Engineer: A small protein offers little surface to hold, and this site mixes nonpolar side chains with polar groups that are costly to strip of water. How does a nanobody meet both needs?

The target is a Streptomyces acyl carrier protein: MSFDELKNIMISMGMSGEDIHPQVSREDAGLDSIAVVELALVLRRDRDVQVTEDELAATGTIGDIAALIAAR

The starting nanobody is: EVQLQESGGGLVQAGGSLRLSCAASGSTISDYAMGWYRQAPGKQREVVAVILTLGLTVYVDSVKGRFTISRDNAKNTVYLQMNSLKPEDTAVYYCNVDPGDPDYPVEWGKGTLVTVSS

Predicted structure:
């Protein structure tokens, strides 16, 4: 899954595309604890990517999330 | 921009160990996810291990328990400790920095060959 595909998922969840860059912290992009749960669900349901909430919470940046997904 | 140099590859007997190093220059690796990938002849490049900016590590199932990725931010270097090597691990191993942004290309090393003889 590409970074652009991840960005589109995050935009569909209500985040601002202007805040979605690899060096932006997960928190600054709007991925709070509730959004992390939702993202994990969307990735599993829509893209068959098995990433847990705990793994997402262990990322620092959006780039980390993209790298985590690419490794699955 | 980041420049990457792998080292540590070579010929080893099955069951043996190697430690790969990836020295980075031009930028600080602590700001990026770093990875090791491999490409066997006639196959696509596949992920082996990734280490994230906060230290989470991820491995492909075939290497779990045998390979360990680590990072030394002070030396700007990423390592792959490979134990219990199998002939199936024979490949060119590449390290990378992936900023995850299409405006900033993935930076790859030139690769280091690992050959595991039976």
């Amino acid at each position: 899954m590409s970074f652009d595909e991840l960005k589109n998922i995050m935009i569909s969840m209500g985040m601002s595309g202007e805040d979605i860059h690899p060096q932006v912290s997960r928190e600054d992009a709007g991925l709070d604890s509730i959004a992390v749960v939702e993202l994990a669900l969307v990735l599993r349901r829509d893209r068959d990517v098995q990433v847990t909430e705990d793994e997402l919470a262990a990322t620092g940046t959006i780039g980390d999330i993209a790298a985590l997904i690419a490794a699955r | 921009e980041v420049q990457l140099q792998e080292s540590g590859g070579g010929l080893v007997q099955a069951g043996g160990s190697l430690r790969l190093s990836c020295a980075a220059s031009g930028s600080t690796i602590s700001d990026y996810a770093m990875g090791w990938y491999r490409q066997a002849p006639g196959k696509q490049r596949e992920v082996v291990a990734v280490i994230l900016t906060l230290g989470l590590t991820v491995y492909v199932d075939s290497v779990k328990g045998r390979f360990t990725i680590s990072r030394d931010n002070a030396k700007n270097t990423v390592y792959l400790q490979m134990n219990s090597l199998k002939p199936e691990d024979t490949a060119v191993y590449y390290c990378n920095v992936d900023p995850g942004d299409p405006d900033y290309p993935v930076e790859w090393g030139k690769g280091t060959l690992v050959t595991v003889s039976s």

Analyst: Every structure and binding outcome here is computed rather than measured. Numbering is sequential along each chain, with no antibody scheme. Initially, binder CDR2 lies along the target from E55 to A71, while CDR1 reaches target Q23.

Engineer: Does D98V raise, lower or preserve predicted binding?

Analyst: It raises it greatly, giving a new running best. In CDR3, D98 has no lasting target contact, whereas valine rests against the target's helical A67. Neighbouring binder P99 also gains contacts with target F3, G63 and A66. Replacing a charge with a nonpolar group probably lets the loop settle onto this surface.

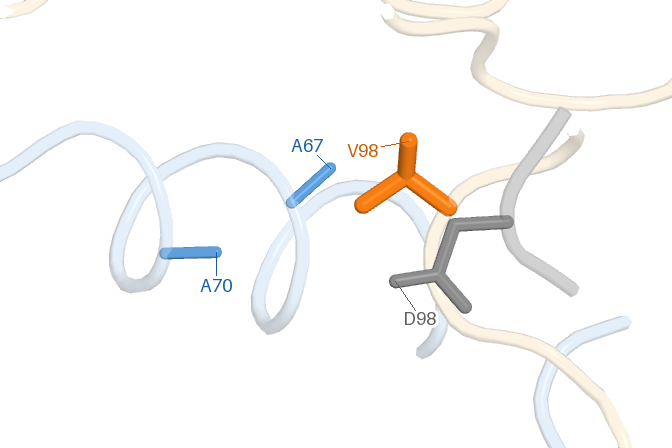
D98V near target A67 and A70, with the old side chain gray, the new one orange and target residues blue. Here and below, any dashes link polar atoms that lie close in one sampled model; the description keeps to bonds found in a majority of the models.

Engineer: Should V50F be avoided?

Analyst: Yes, predicted binding drops sharply, so V50 stays. Both side chains at this CDR2 position meet target A67 and A71, so the contacts alone don't explain it. The ring may be too bulky against that helix.

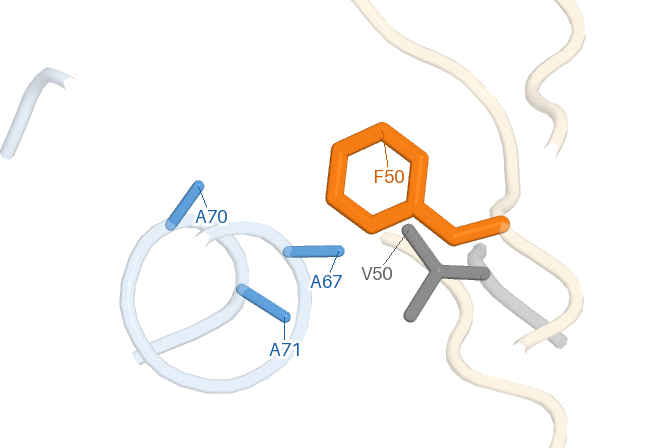
V50F beside target A67, A70 and A71.

Engineer: Does L54T leave binding better or worse than the running best?

Analyst: Better, by prediction, and it carries forward. In CDR2, leucine lies against target loop residues T59 and G60. Threonine keeps the T59 contact and hydrogen-bonds to the backbone of target A58. That bond plausibly outweighs the packing lost at G60 and between binder L56 and A58.

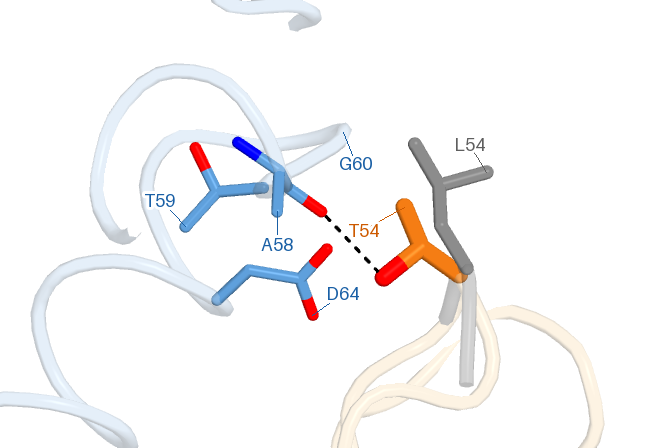
L54T with target A58, T59, G60 and D64.

Engineer: Predict the consequence of Y59S/V106N for target engagement.

Analyst: Probably stronger engagement, and both substitutions join the running best. Y59 in CDR2 only grazes target A71, and serine makes no lasting contact. Neither valine nor asparagine at CDR3 position 106 holds the target. The contacts don't explain the gain, and neither substitution can be credited alone.

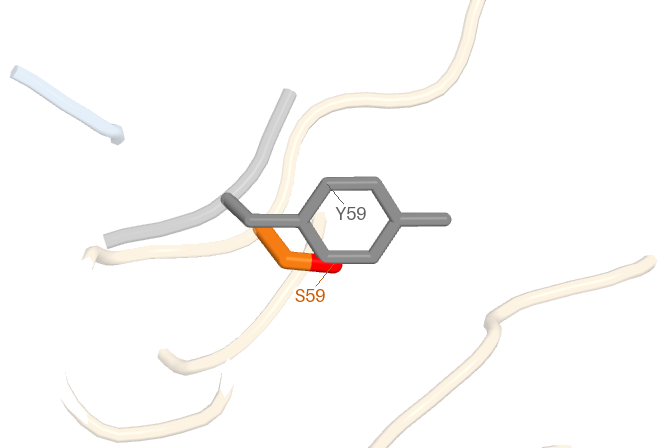
Y59S, with no target residue near enough to draw.

Engineer: After Y32R, does binding go down?

Analyst: No, it is predicted to stay level, and Y32 remains. Both residues at this CDR1 position lean on target Q23, perhaps because arginine's long stem can replace the ring. A new contact between binder P102 and target F3 brings no evident benefit.

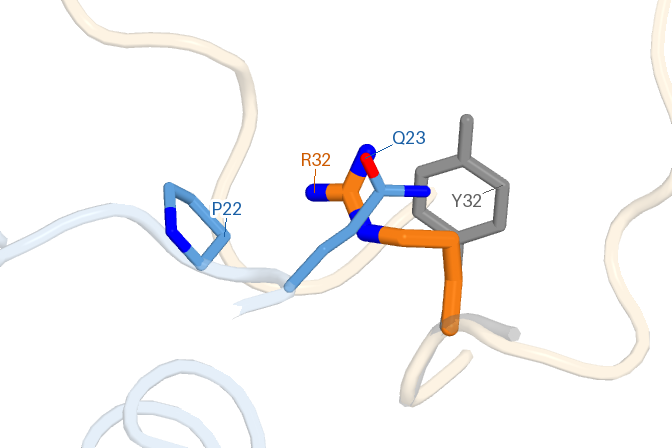
Y32R near target P22 and Q23.

Engineer: True or false: the T53N variant binds less tightly than the running best.

Analyst: True, far less tightly in the prediction, so T53 stays. This CDR2 threonine nestles against target D64 and makes both backbone and side-chain hydrogen bonds to it. Asparagine keeps only the backbone bond, suggesting that the hydroxyl's placement matters more than polarity alone.

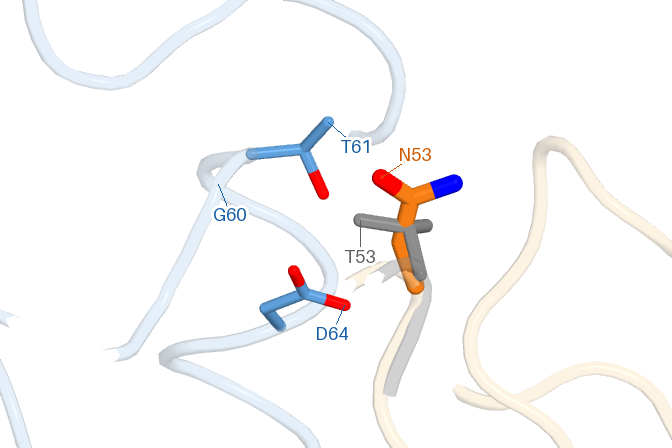
T53N with target G60, T61 and D64.

Engineer: Does D101S raise, lower or preserve binding?

Analyst: It preserves predicted binding and isn't adopted. This CDR3 position trades a faint contact with target P22 for one with F3, while binder Y104 picks up P22. The charge seems dispensable here.

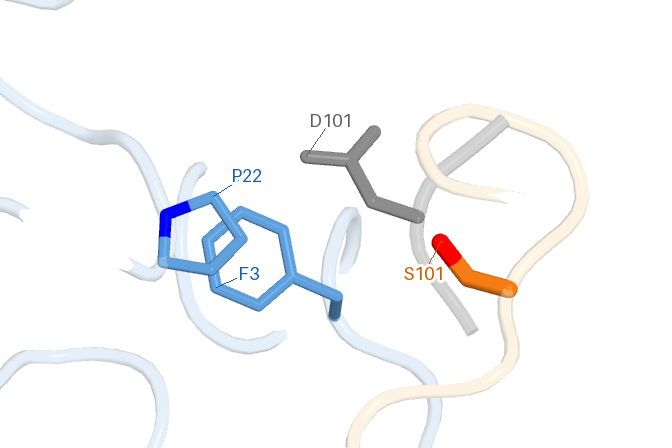
D101S near target F3 and P22.

Engineer: Should P99V be avoided?

Analyst: Not necessarily; it is modelled as neutral, and P99 remains. The CDR3 proline covers target F3, P22, G63 and A66, while valine retains F3 and P22. A compact nonpolar side chain reaching those residues may suffice.

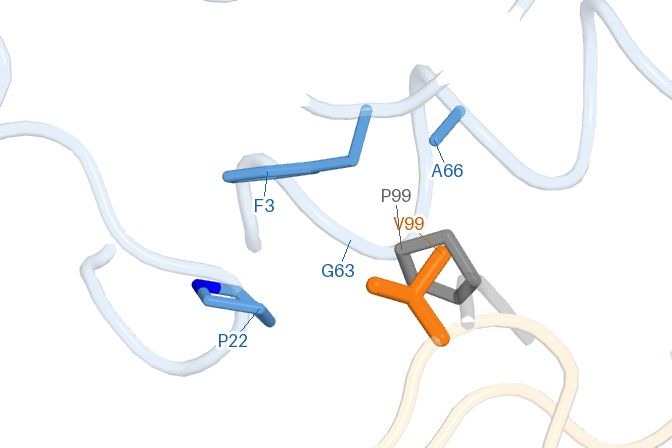
P99V among target F3, P22, G63 and A66.

Engineer: Is binding better or worse with L56M?

Analyst: Neither; computed binding looks about equal, so L56 stays. This CDR2 leucine skims target A58, whereas methionine lies against E55. Nonpolar contact with a charged surface residue probably earns little.

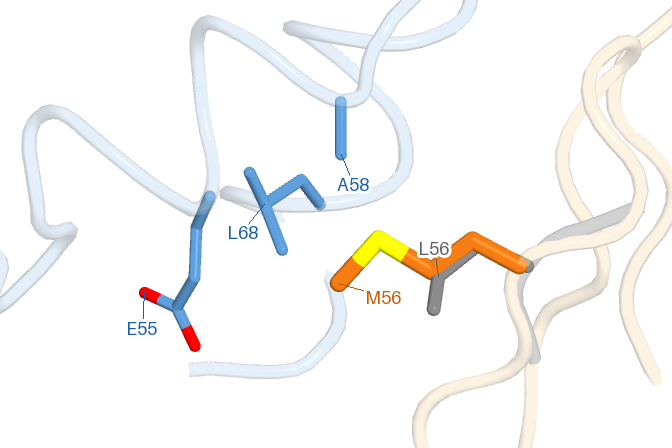
L56M with target E55, A58 and L68.

Engineer: What does P102N do to target engagement?

Analyst: No change is expected, and it isn't kept. Either residue at this CDR3 position just brushes target D4. Binder Y104 gains target P22 and Q23 while binder P99 loses G63, shifts that may cancel.

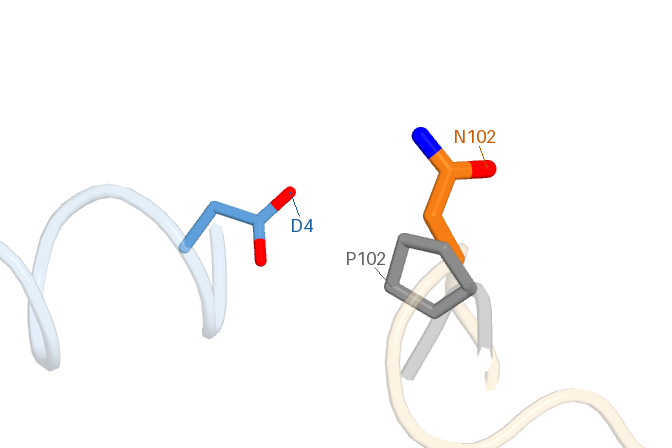
P102N beside target D4.

Engineer: Does binding fall after L56H?

Analyst: No, predicted binding holds level, and leucine again stays. Histidine sits more fully against target A58 than leucine does, without benefit, which suggests a tolerant position.

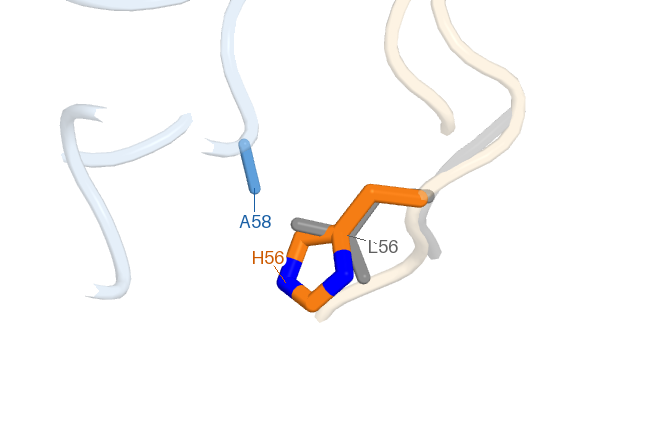
L56H beside target A58.

Engineer: True or false: the L52R variant binds less tightly than the running best.

Analyst: True, with a large predicted loss, so L52 is retained. This CDR2 leucine rests on target D64. Arginine might seem a natural partner for that acid, but the variant cannot be placed reliably, leaving its contacts unknown. A long, charged side chain may fit poorly where leucine sits.

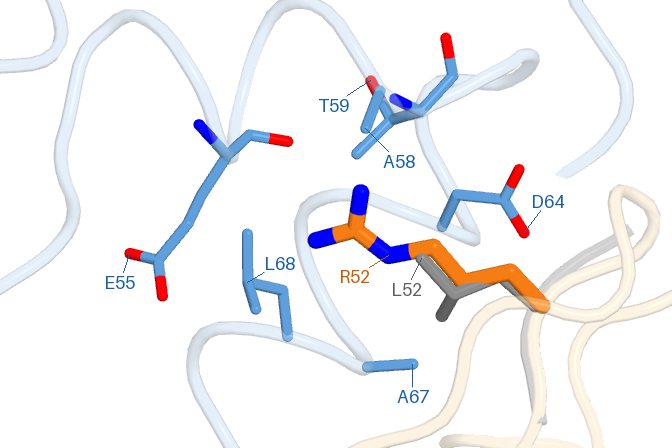
L52R laid onto the earlier design's pose, with target E55, A58, T59, D64, A67 and L68.

Engineer: Does D31L raise, lower or preserve binding?

Analyst: It preserves modelled binding, and D31 stays. Both residues at this CDR1 position only graze target Q23. Binder P102 gains a contact with target P22, to no apparent effect.

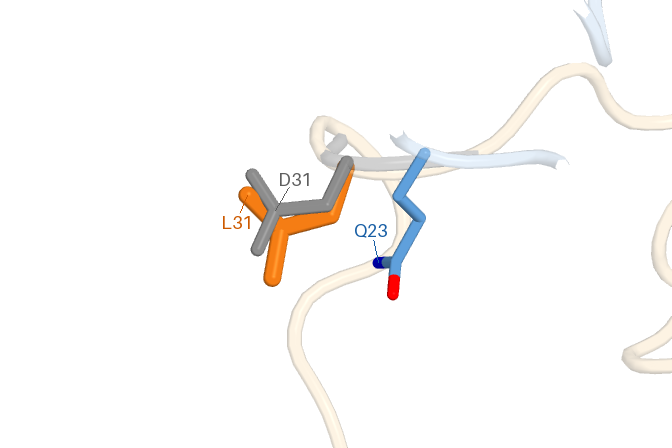
D31L near target Q23.

Engineer: Should T53H be avoided?

Analyst: Yes, predicted binding falls steeply, and threonine stays. Histidine reaches target T61 and keeps the backbone bond to D64, but loses threonine's side-chain bond and close fit with that acid. Asparagine loses the same interactions, strengthening the inference that they matter.

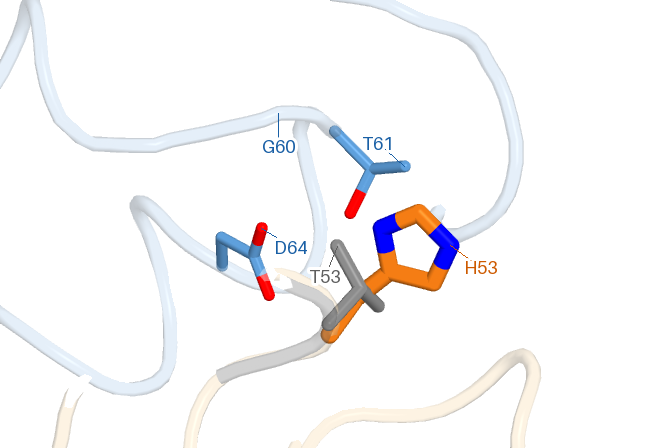
T53H with target G60, T61 and D64.

Engineer: Does A33I leave binding better or worse?

Analyst: Much worse, by prediction, so A33 remains. This CDR1 alanine lightly touches target G63, D64 and A67. The isoleucine variant has no dependable placement, so crowding against the helix is a plausible but unconfirmed reason.

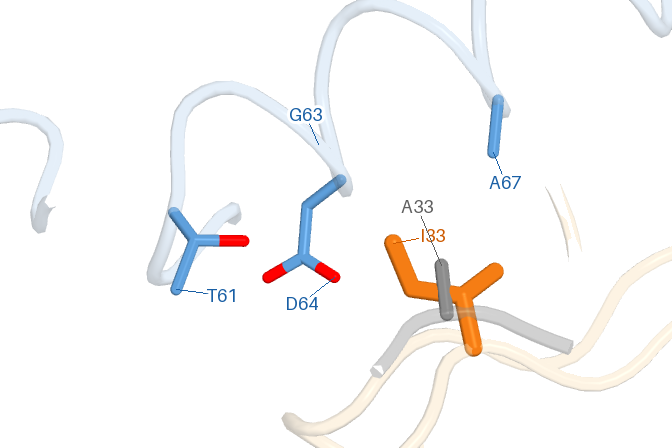
A33I with target T61, G63, D64 and A67.

Engineer: Predict the consequence of D31Y for target engagement.

Analyst: Probably no change, and it isn't adopted. Tyrosine, like aspartate and leucine, merely brushes target Q23, so the position appears peripheral.

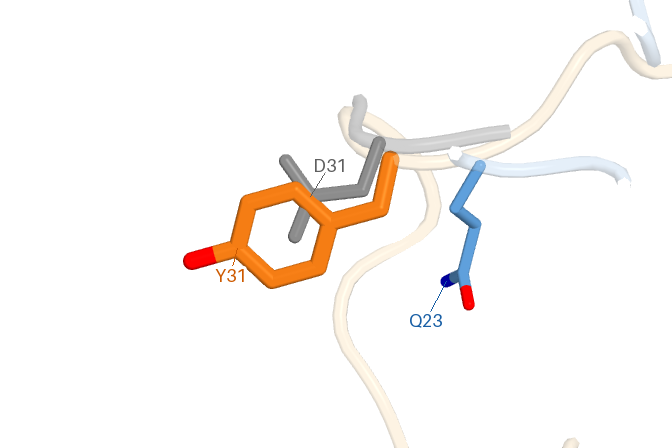
D31Y near target Q23.

Engineer: Which design is best overall?

Analyst: The one carrying L54T/Y59S/D98V/V106N, which has a confidently modelled interface and is predicted to bind far better than the start.

Its sequence is: EVQLQESGGGLVQAGGSLRLSCAASGSTISDYAMGWYRQAPGKQREVVAVILTTGLTVSVDSVKGRFTISRDNAKNTVYLQMNSLKPEDTAVYYCNVVPGDPDYPNEWGKGTLVTVSS

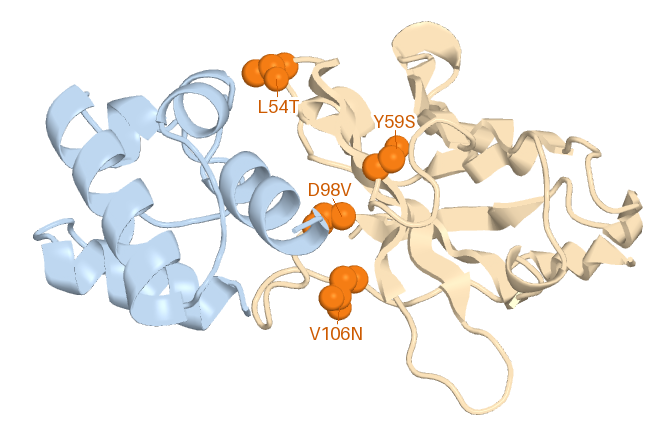
The final complex, with the target pale blue, the binder pale orange and side chains differing from the start as orange spheres.

Engineer: What does this target want from a binder?

Analyst: The predictions favor compact nonpolar side chains along its alanine-rich helix. Binder V98 and V50 meet target A67, binder V50, V58 and V60 meet A71, and binder V47 meets A70. Binder P99 extends that surface to target F3 and P22, where valine also serves, and binder Y32 covers Q23.

They also favor precisely placed hydroxyls: binder T53 bonding to target D64, with binder L52 alongside, and binder T54 bonding to the backbone of target A58. Y59S/V106N is favored as a pair, for unclear reasons.

Binder positions 31, 32, 56, 101 and 102 tolerate the substitutions tried without predicted gain. The predictions argue against aspartate at 98, extra bulk at 33 or 50, arginine at 52, and replacements at 53 that give up the side-chain hydrogen bond to target D64.